# Stepwise replacements in a minibinder for ribonuclease P protein

The target was the ribonuclease P protein component from Actinomycetes.

Target sequence: MLPPAARLRRRAEFAATTRGGRRAGRGSLVVHLAPPDGDATVPRVGFAVSRAVGNAVVRNTVRRRLRHLVRDRLDTLPDGSTLVVRALPAAAERTFQELARDLDAALTAAREPRRGGPRQPGRTGMKARRSGGAS

Starting binder sequence: HEEEAGELSREERERLVLRALARMRALLESGEMPYTYEGYDRFVRRFERINGVQLTEDEELILDDLFFKLRDAAQ

This is the structural model for those sequences.
């Protein structure tokens, strides 16, 4: 189980991770992985499974699968990081193993250090990010 | 208080979750249920069907906790 301290529950935390995190999409999943935003030491994870994925039964199934897959991968996340896992509609058609492969590929891509942070330090205005492109 | 308005009372849902925990533990410890996601998913779906309910996310988190504790202890 994801312990309560490892869950993102607040809307503001989801938004901060989505906007400030490194985004990577693979197959049926998009992940956003953000560095720690304070004194947190354990990773925190939230799931975004919208109505576009399916009815309530389908969404609960996808959410259950993602909880179980992330549980075994928490130790691979940087300490204090936050993660949002977003299911695309195709997630409803994945097997559990296919979803695991999508998640692993997305997490690997989001953790690649060579791209550096998406932020350009030293710019005032807070909106100086940029760059477009794959990030 | 009663933010979970529904067909079952709070106490009935608590008893339901306790039954699910006890049943899942028994199936895991007897070997009738494997320590896999597929075993867990089948258990939850069958439990919901037999009892005519849909477990809430918070209730599933409680089942998750027991499942992973027992799985980790068995390895």
């Amino acid at each position: 189980m994801l312990p309560p301290a490892a869950r993102l529950r607040r809307r503001a935390e989801f938004a901060a991770t989505t906007r400030g995190g490194r985004r990577a999409g693979r197959g049926s999943l998009v992940v956003h992985l953000a560095p720690p935003d304070g004194d947190a030491t354990v990773p925190r994870v939230g799931f975004a499974v919208s109505r576009a994925v399916g009815n309530a039964v389908v969404r609960n199934t996808v959410r259950r699968r993602l909880r179980h897959l992330v549980r075994d991968r928490l130790d691979t996340l940087p300490d204090g990081s936050t993660l949002v896992v977003r299911a695309l509609p195709a997630a409803a058609e994945r097997t559990f193993q296919e979803l695991a492969r999508d998640l692993d590929a997305a997490l690997t891509a989001a953790r690649e250090p060579r791209r550096g942070g998406p932020r350009q330090p030293g710019r005032t205005g807070m909106k100086a990010r940029r760059s477009g492109g794959a990030s | 208080h009663e933010e979970e308005a529904g067909e079952l009372s709070r106490e009935e849902r608590e008893r339901l979750v306790l039954r699910a925990l006890a049943r899942m533990r028994a199936l895991l410890e007897s070997g009738e249920m494997p320590y896999t996601y597929e075993g867990y998913d089948r258990f939850v779906r069958r439990f919901e069907r037999i009892n005519g309910v849909q477990l809430t996310e918070d209730e599933e988190l409680i089942l998750d906790d027991l499942f992973f504790k027992l799985r980790d202890a068995a390895q």

All structures and effects on binding described here were computed, and none has been tested experimentally.

## Step 1: Positions 41, 44 and 60

The variant changing the binder's aspartate 41 to glutamine, valine 44 to tyrosine and glutamate 60 to tyrosine showed far poorer predicted binding than the starting design, the first incumbent. Asp41 and Glu60 had formed salt bridges with target Arg64, against which Val44 packed, and Glu60 had also paired with target Arg67. No reliable pose emerged, perhaps because two negative charges vanished while bulky rings arrived.

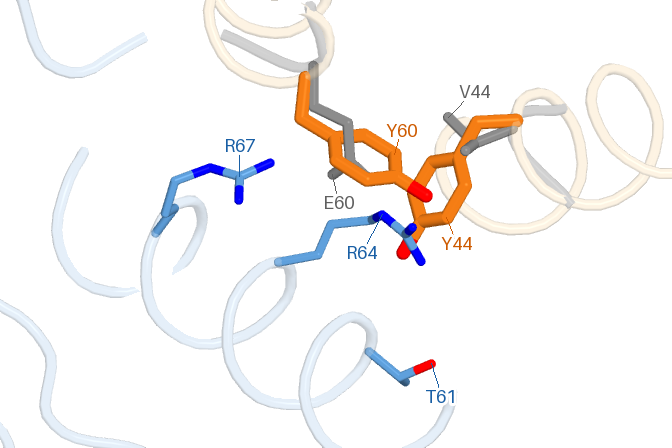
Glutamate 60 to tyrosine and valine 44 to tyrosine, overlaid on the earlier pose near target Thr61, Arg64 and Arg67, with old side chains gray, new ones orange and target residues blue. Dashes in these pictures mark polar contacts in a single prediction; the text goes by what most predictions agree on, which may be fewer bonds.

## Step 2: Positions 37, 41 and 71

After replacing tyrosine 37 with valine, aspartate 41 with leucine and arginine 71 with histidine, predicted engagement faded sharply. Binder Tyr37 had rested against target Arg64, Arg65, His68 and Phe96, a span valine probably could not cover. Neither new residue at 41 or 71 could be expected to preserve the old salt bridges, though the complex was too uncertain to tell.

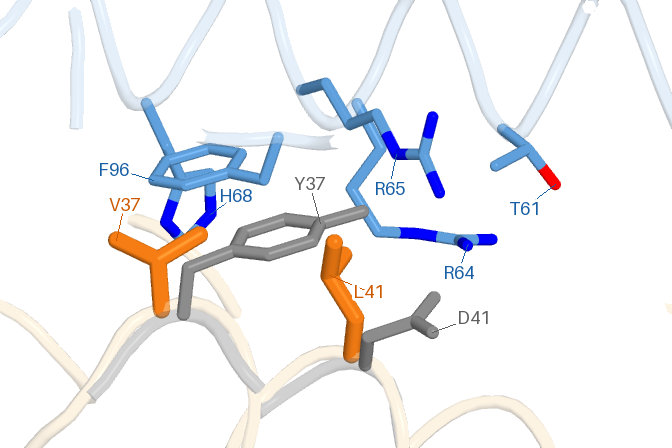
Tyrosine 37 to valine and aspartate 41 to leucine, overlaid on the earlier pose near target Arg64, Arg65, His68 and Phe96.

## Step 3: Positions 41, 61 and 68

With aspartate 41 to glutamate, leucine 61 to tyrosine and phenylalanine 68 to serine, the modeled binder held the target far less firmly. Its Leu61 had touched target Arg7, and its Phe68 had lain against target His68 and Arg71. Losing that ring was a plausible cost, but no dependable pose was found.

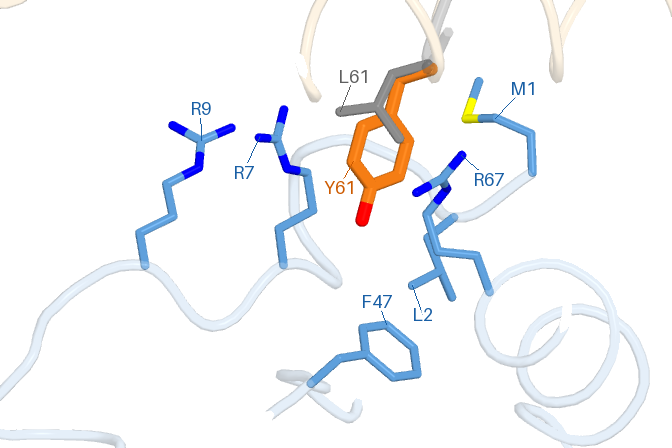
Leucine 61 to tyrosine, with target Met1, Arg7, Phe47 and Arg67.

## Step 4: Positions 64 and 72

Changing aspartate 64 to glutamine and aspartate 72 to histidine produced much weaker predicted binding. Binder Asp64 had made a salt bridge with target Arg67 and a hydrogen bond to target His68, whereas glutamine merely leaned on Arg67. Binder His72 lost the pairing with target Arg71. Other binder carboxylates found arginine partners, apparently without compensating.

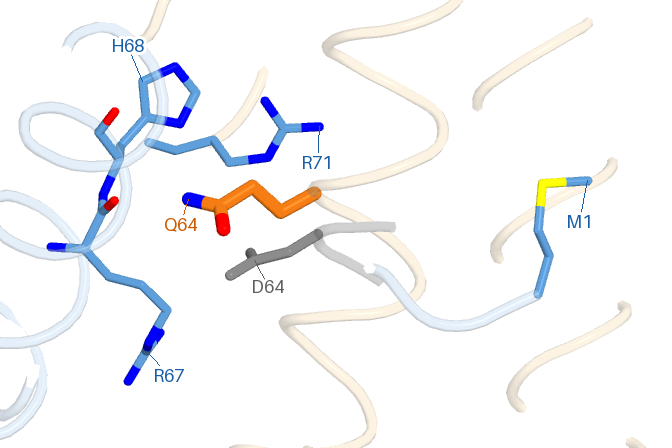
Aspartate 64 to glutamine, with target Arg67, His68 and Arg71.

## Step 5: Positions 44 and 64

Carrying valine 44 to lysine and aspartate 64 to leucine, the binder was expected to underperform the incumbent badly. It could not be placed with confidence. Lysine presumably brought positive charge beside target Arg64, while leucine could make neither of the aspartate's polar bonds.

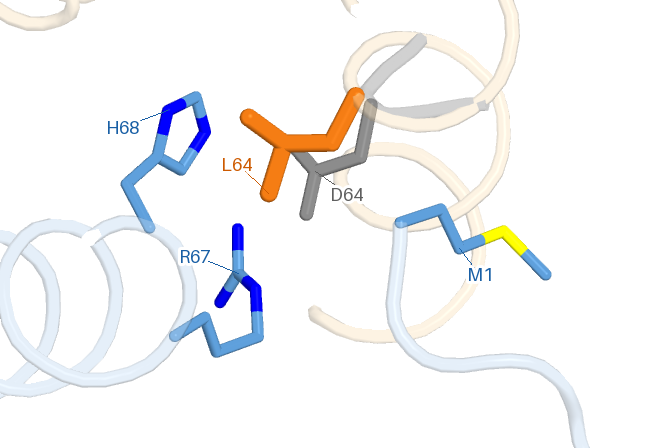
Aspartate 64 to leucine, overlaid on the earlier pose near target Met1, Arg67 and His68.

## Step 6: Positions 60 and 65

Modeling placed glutamate 60 to tryptophan with aspartate 65 to methionine far below the incumbent. Binder Asp65 had only rested against target Met1, but Glu60 had linked target Arg64 and Arg67. As in step 1, an aromatic replacement for this carboxylate coincided with an unresolved pose.

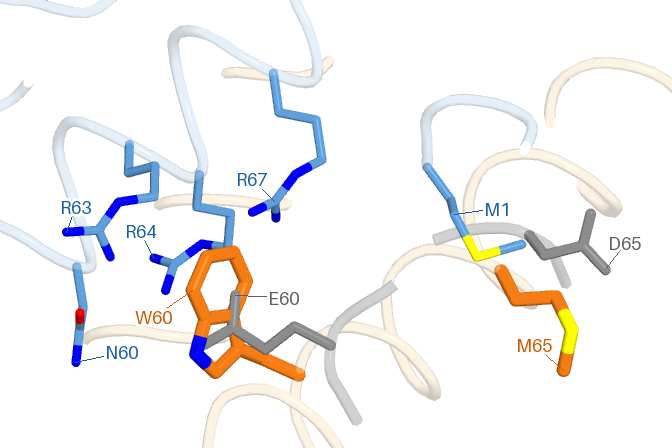
Glutamate 60 to tryptophan and aspartate 65 to methionine, with target Met1, Arg64 and Arg67.

## Step 7: Positions 19 and 37

The variant with arginine 19 to glutamate and tyrosine 37 to phenylalanine showed better predicted binding and became the incumbent. Binder Phe37 kept the tyrosine's packing against target Arg64, Arg65, His68 and Phe96, while position 19, in the first helix, made no lasting contact either way. The contacts therefore left the gain unexplained. A more negative binder might have suited this arginine-rich target, or shedding the hydroxyl might have eased burial of the ring.

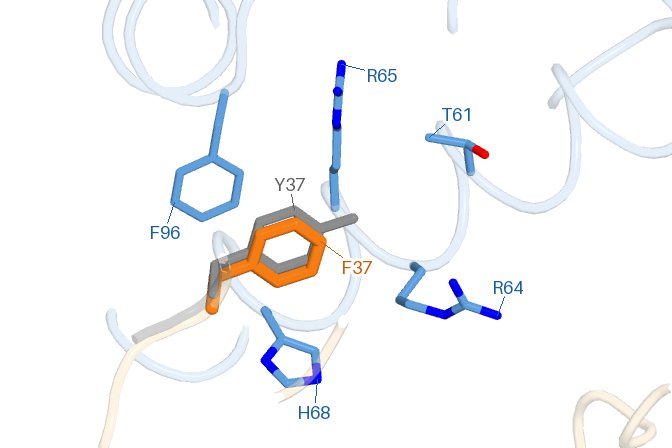
Tyrosine 37 to phenylalanine, with target Arg64, Arg65, His68 and Phe96.

## Step 8: Positions 40 and 45

With tyrosine 40 to glutamate and arginine 45 to glutamine, predicted engagement fell steeply. Binder Tyr40 had packed against target Arg64 and His68; glutamate reached only His68, hydrogen-bonding to it as binder Asp64 stopped doing so. Binder Gln45 removed a positive charge near target Arg64 but scarcely reached target Thr61. The lost packing may have outweighed any electrostatic relief.

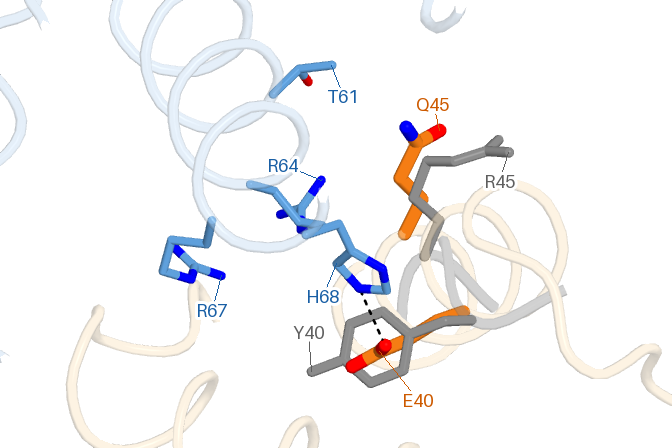
Tyrosine 40 to glutamate and arginine 45 to glutamine, with target Thr61, Arg64 and His68.

## Step 9: Positions 40, 61 and 72

Given tyrosine 40 to serine, leucine 61 to isoleucine and aspartate 72 to isoleucine, the binder held the target less firmly in the model. Its Ser40 traded ring packing for a hydrogen bond to target Arg64, and its Ile72 only grazed target Arg71, the former salt-bridge partner. Binder Ile61 added contact with target Arg67, seemingly too little to offset those losses.

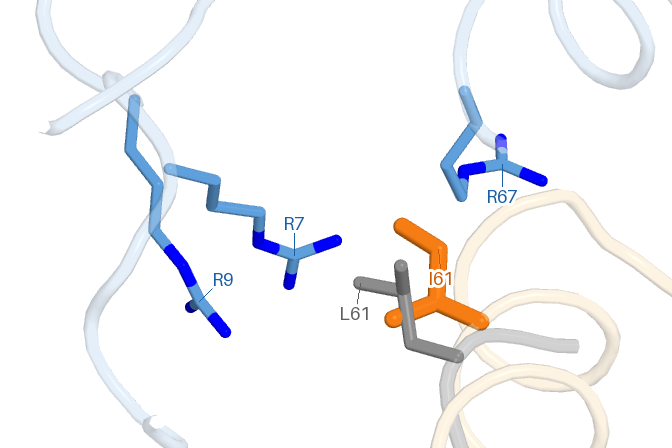
Leucine 61 to isoleucine, with target Arg7, Arg9 and Arg67.

## Step 10: Positions 37 and 61

Phenylalanine 37 to leucine with leucine 61 to glutamate produced far weaker computed binding. Binder Leu37 left target Arg64 and Arg65, touching His68, Leu69 and Phe96 instead, while binder Glu61 moved from target Arg7 to Met1. The binder's Tyr40 and Phe67 also lost packing contacts, suggesting a wider shift of the interface.

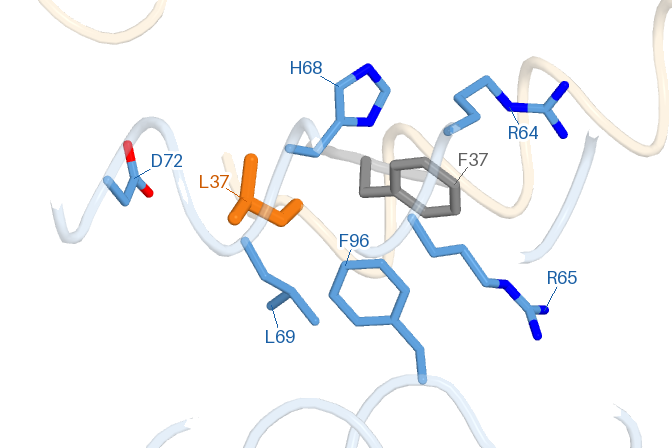
Phenylalanine 37 to leucine, with target Arg64, Arg65, His68, Leu69 and Phe96.

## Step 11: Positions 37 and 65

With phenylalanine 37 to leucine and aspartate 65 to tryptophan, the binder was expected to trail the incumbent by a wide margin. Its Trp65 found no stable partner. Its Leu37 again left target Arg64 and Arg65, and the same Tyr40 and Phe67 contacts disappeared. That repetition suggested the flat ring at 37 helped seat its neighbors.

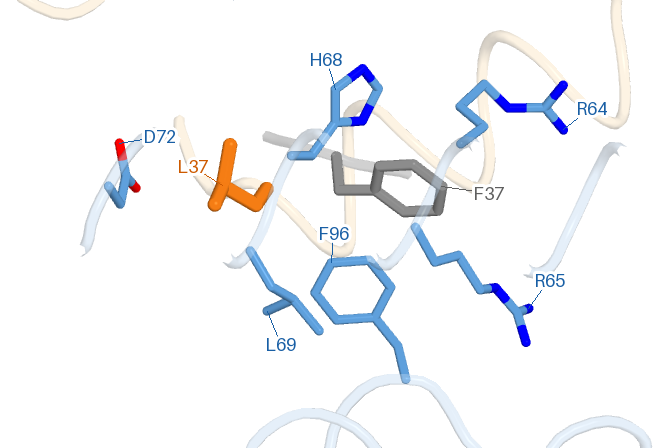
Phenylalanine 37 to leucine, with target Arg64, Arg65, His68, Asp72 and Phe96.

## Step 12: Positions 44 and 68

Valine 44 to isoleucine with phenylalanine 68 to isoleucine was predicted to fall far below the incumbent. Binder Ile44 still touched target Arg64, but binder Tyr40 no longer did. Binder Ile68 retained target Arg71 and lost target His68, and both salt bridges between the chains' Arg71 and Asp72 residues broke. Hydrophobicity alone apparently could not preserve this fit.

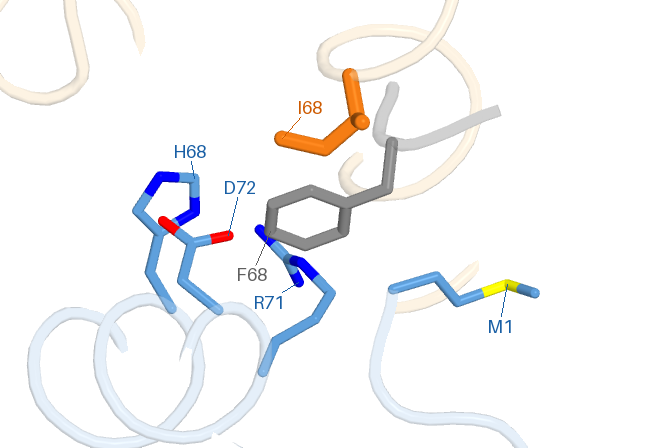
Phenylalanine 68 to isoleucine, with target His68, Arg71 and Asp72.

## Step 13: Positions 41 and 68

The variant with aspartate 41 to glutamate and phenylalanine 68 to aspartate showed much poorer predicted binding. Yet binder Glu41 paired with both target Arg64 and Arg65, while binder Asp68 paired with target Arg71 and hydrogen-bonded to target His68 and the Met1 backbone. The new contacts did not explain the decline; possibly they could not repay the lost aromatic packing and the cost of stripping water from charges.

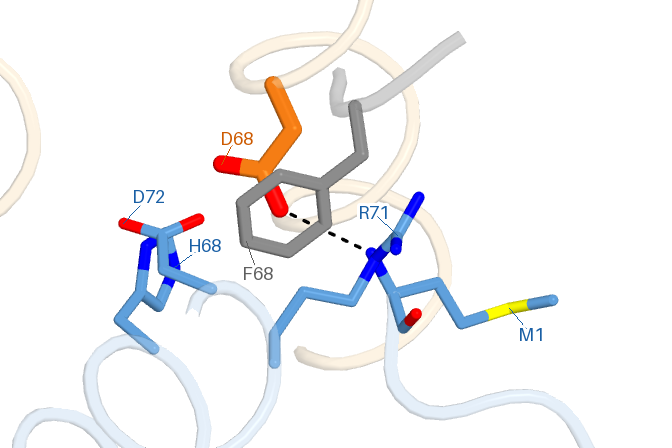
Phenylalanine 68 to aspartate, with target Met1, His68 and Arg71.

## Step 14: Positions 37 and 40

After phenylalanine 37 to tyrosine and tyrosine 40 to leucine, predicted engagement weakened greatly. No credible pose remained. Since the starting binder had accommodated Tyr37, the likelier cause was removing the ring at 40 from target Arg64 and His68.

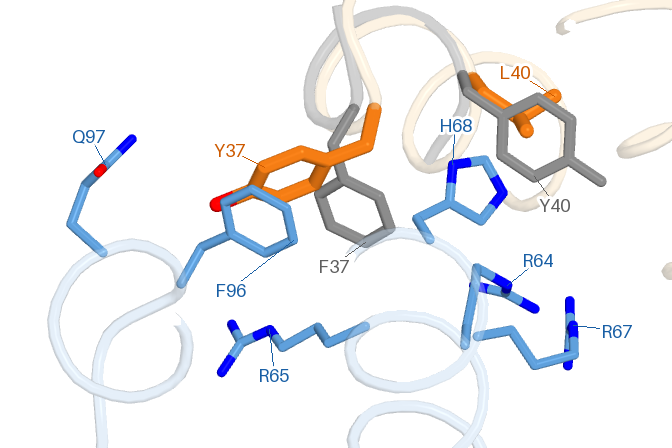
Phenylalanine 37 to tyrosine and tyrosine 40 to leucine, overlaid on the earlier pose near target Arg64, His68 and Phe96.

## Step 15: Positions 45, 54 and 61

With arginine 45 to lysine, glutamine 54 to leucine and leucine 61 to arginine, the modeled binder held the target more firmly and became the incumbent. Its Lys45 packed against and hydrogen-bonded to target Thr61, though still near the like-charged Arg64. In the binder's loop, Leu54 reached target Val57, where glutamine had made no lasting contact. Binder Arg61 lay against target Arg7 and Arg67 despite their shared charge. Added packing plausibly outweighed repulsion, but no single replacement could be credited.

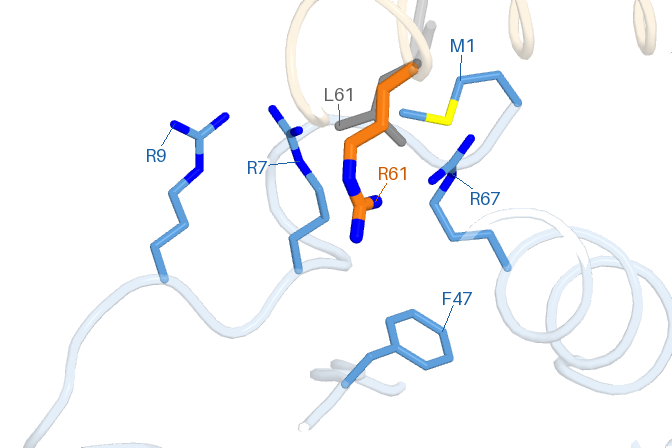
Leucine 61 to arginine, with target Arg7, Phe47 and Arg67.

## Step 16: Positions 53 and 54

Valine 53 to glycine with leucine 54 to glutamate produced weaker predicted binding. Binder Glu54 exchanged the nonpolar contact with target Val57 for a hydrogen bond to target Asn60, perhaps a poor trade. Binder position 53 had no persistent target contact, although glycine may have loosened the loop.

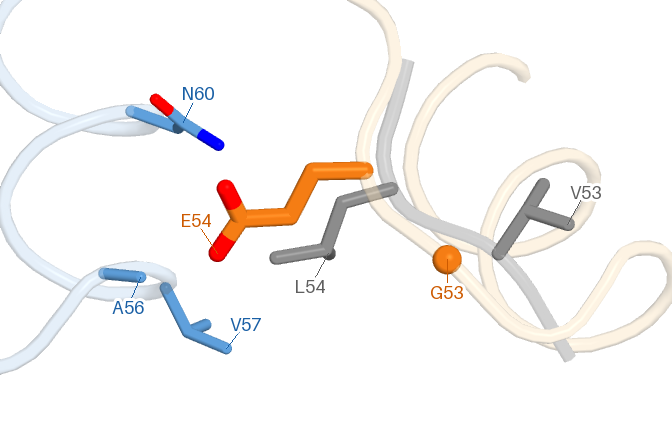
Leucine 54 to glutamate and valine 53 to glycine, with target Ala56, Val57 and Asn60.

## Step 17: Positions 37, 60 and 65

Carrying phenylalanine 37 to tyrosine, glutamate 60 to aspartate and aspartate 65 to threonine, the binder was expected to underperform the incumbent. Its Tyr37 kept the same partners, its Asp60 still bridged target Arg64 and Arg67, and its Thr65 lost only a marginal contact with target Met1. The hydrogen bond from binder Asp64 to target His68 disappeared, offering at most a partial explanation.

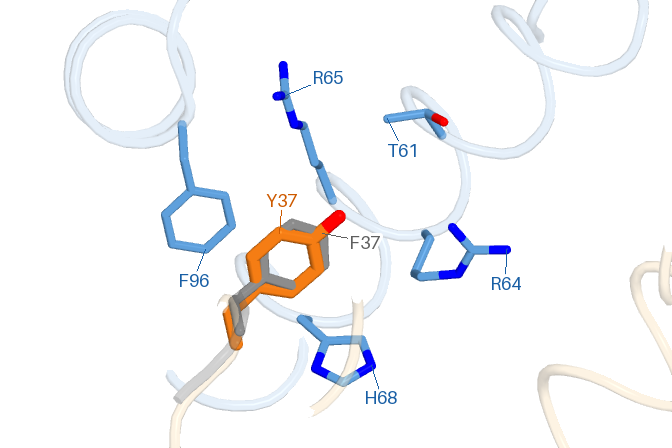
Phenylalanine 37 to tyrosine, with target Arg64, Arg65, His68 and Phe96.

## Step 18: Positions 44, 64 and 68

Modeling put valine 44 to glutamate, aspartate 64 to alanine and phenylalanine 68 to glutamine far below the incumbent. The pose was unreliable. Removing binder Asp64 and Phe68 together probably stripped much of the support around target Arg67, His68 and Arg71, whatever glutamate offered target Arg64.

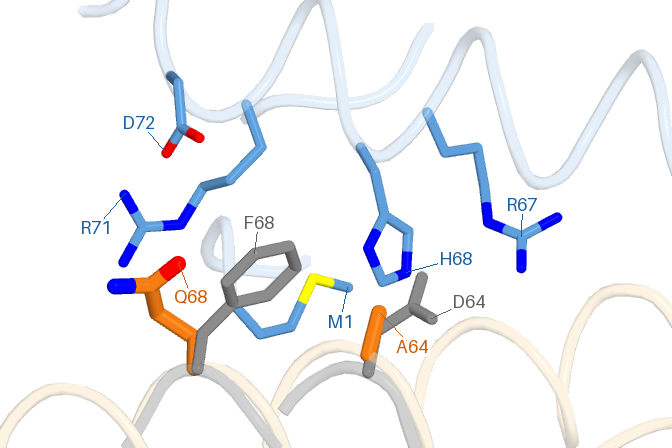
Aspartate 64 to alanine and phenylalanine 68 to glutamine, overlaid on the earlier pose near target Arg67, His68 and Arg71.

## Step 19: Positions 41 and 54

The variant with aspartate 41 to serine and leucine 54 to alanine showed poorer predicted binding. Binder Ser41 only brushed target Arg64, its salt bridge gone, and binder Ala54 no longer reached target Val57. The binder's Val44 and Lys45 also lost their hold on target Arg64 and Thr61, respectively, suggesting that the smaller side chains loosened this whole region.

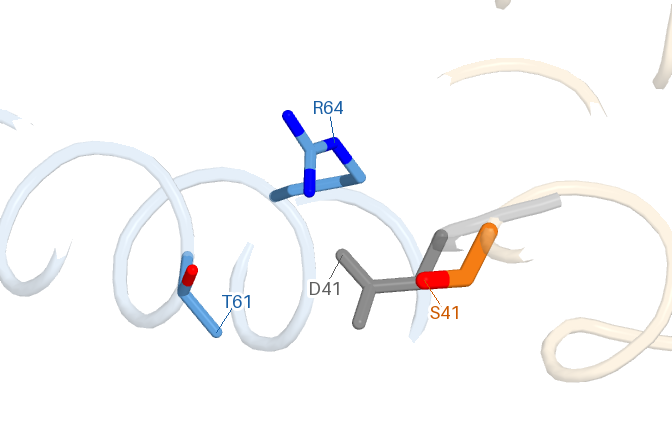
Aspartate 41 to serine, with target Thr61 and Arg64.

## The final design

The best design was the incumbent from step 15, carrying Glu19, Phe37, Lys45, Leu54 and Arg61. Its interface was modeled with confidence, and its predicted binding far exceeded the starting design's.

Final binder sequence: HEEEAGELSREERERLVLEALARMRALLESGEMPYTFEGYDRFVKRFERINGVLLTEDEERILDDLFFKLRDAAQ

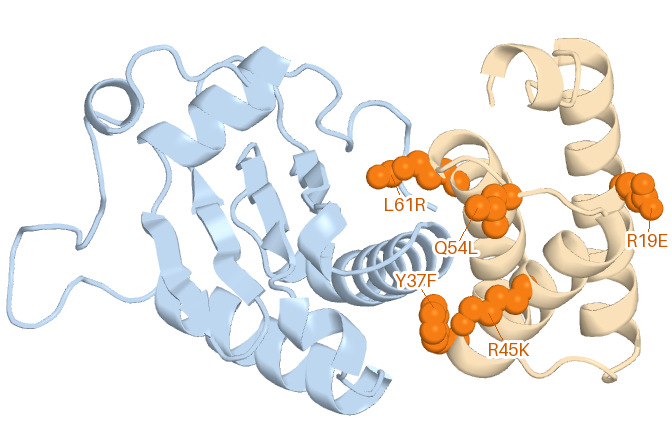
The final complex, with the target pale blue, the binder pale orange and side chains differing from the start as orange spheres.

## What the target wanted

The predictions favored aromatic rings and carboxylates, on the binder's second and third helices, gathered around target Arg64, Arg67, His68 and Arg71. Binder Phe37, Tyr40, Phe67 and Phe68 all packed against target His68, with the compact Val44 against target Arg64. Among the binder's acids, Asp41 paired with target Arg64, Glu60 with Arg64 and Arg67, Asp64 with Arg67 and His68, and Asp72 with Arg71. In the final model, binder Asp58 also paired with target Arg7, and binder Arg71 with target Asp72.

At the edges, the predictions favored binder Leu54 against target Val57, Lys45 at target Thr61 and Arg61 along target Arg7 and Arg67. Because replacements always came in groups, each individual preference remained an inference.

The models argued against removing the binder's rings at 37, 40 or 68, neutralizing its acids at 41, 60, 64 or 72, and substituting Val44 or Leu54. Despite the target's many arginines, variants that put an acid in place of a packing residue were consistently predicted to bind more weakly.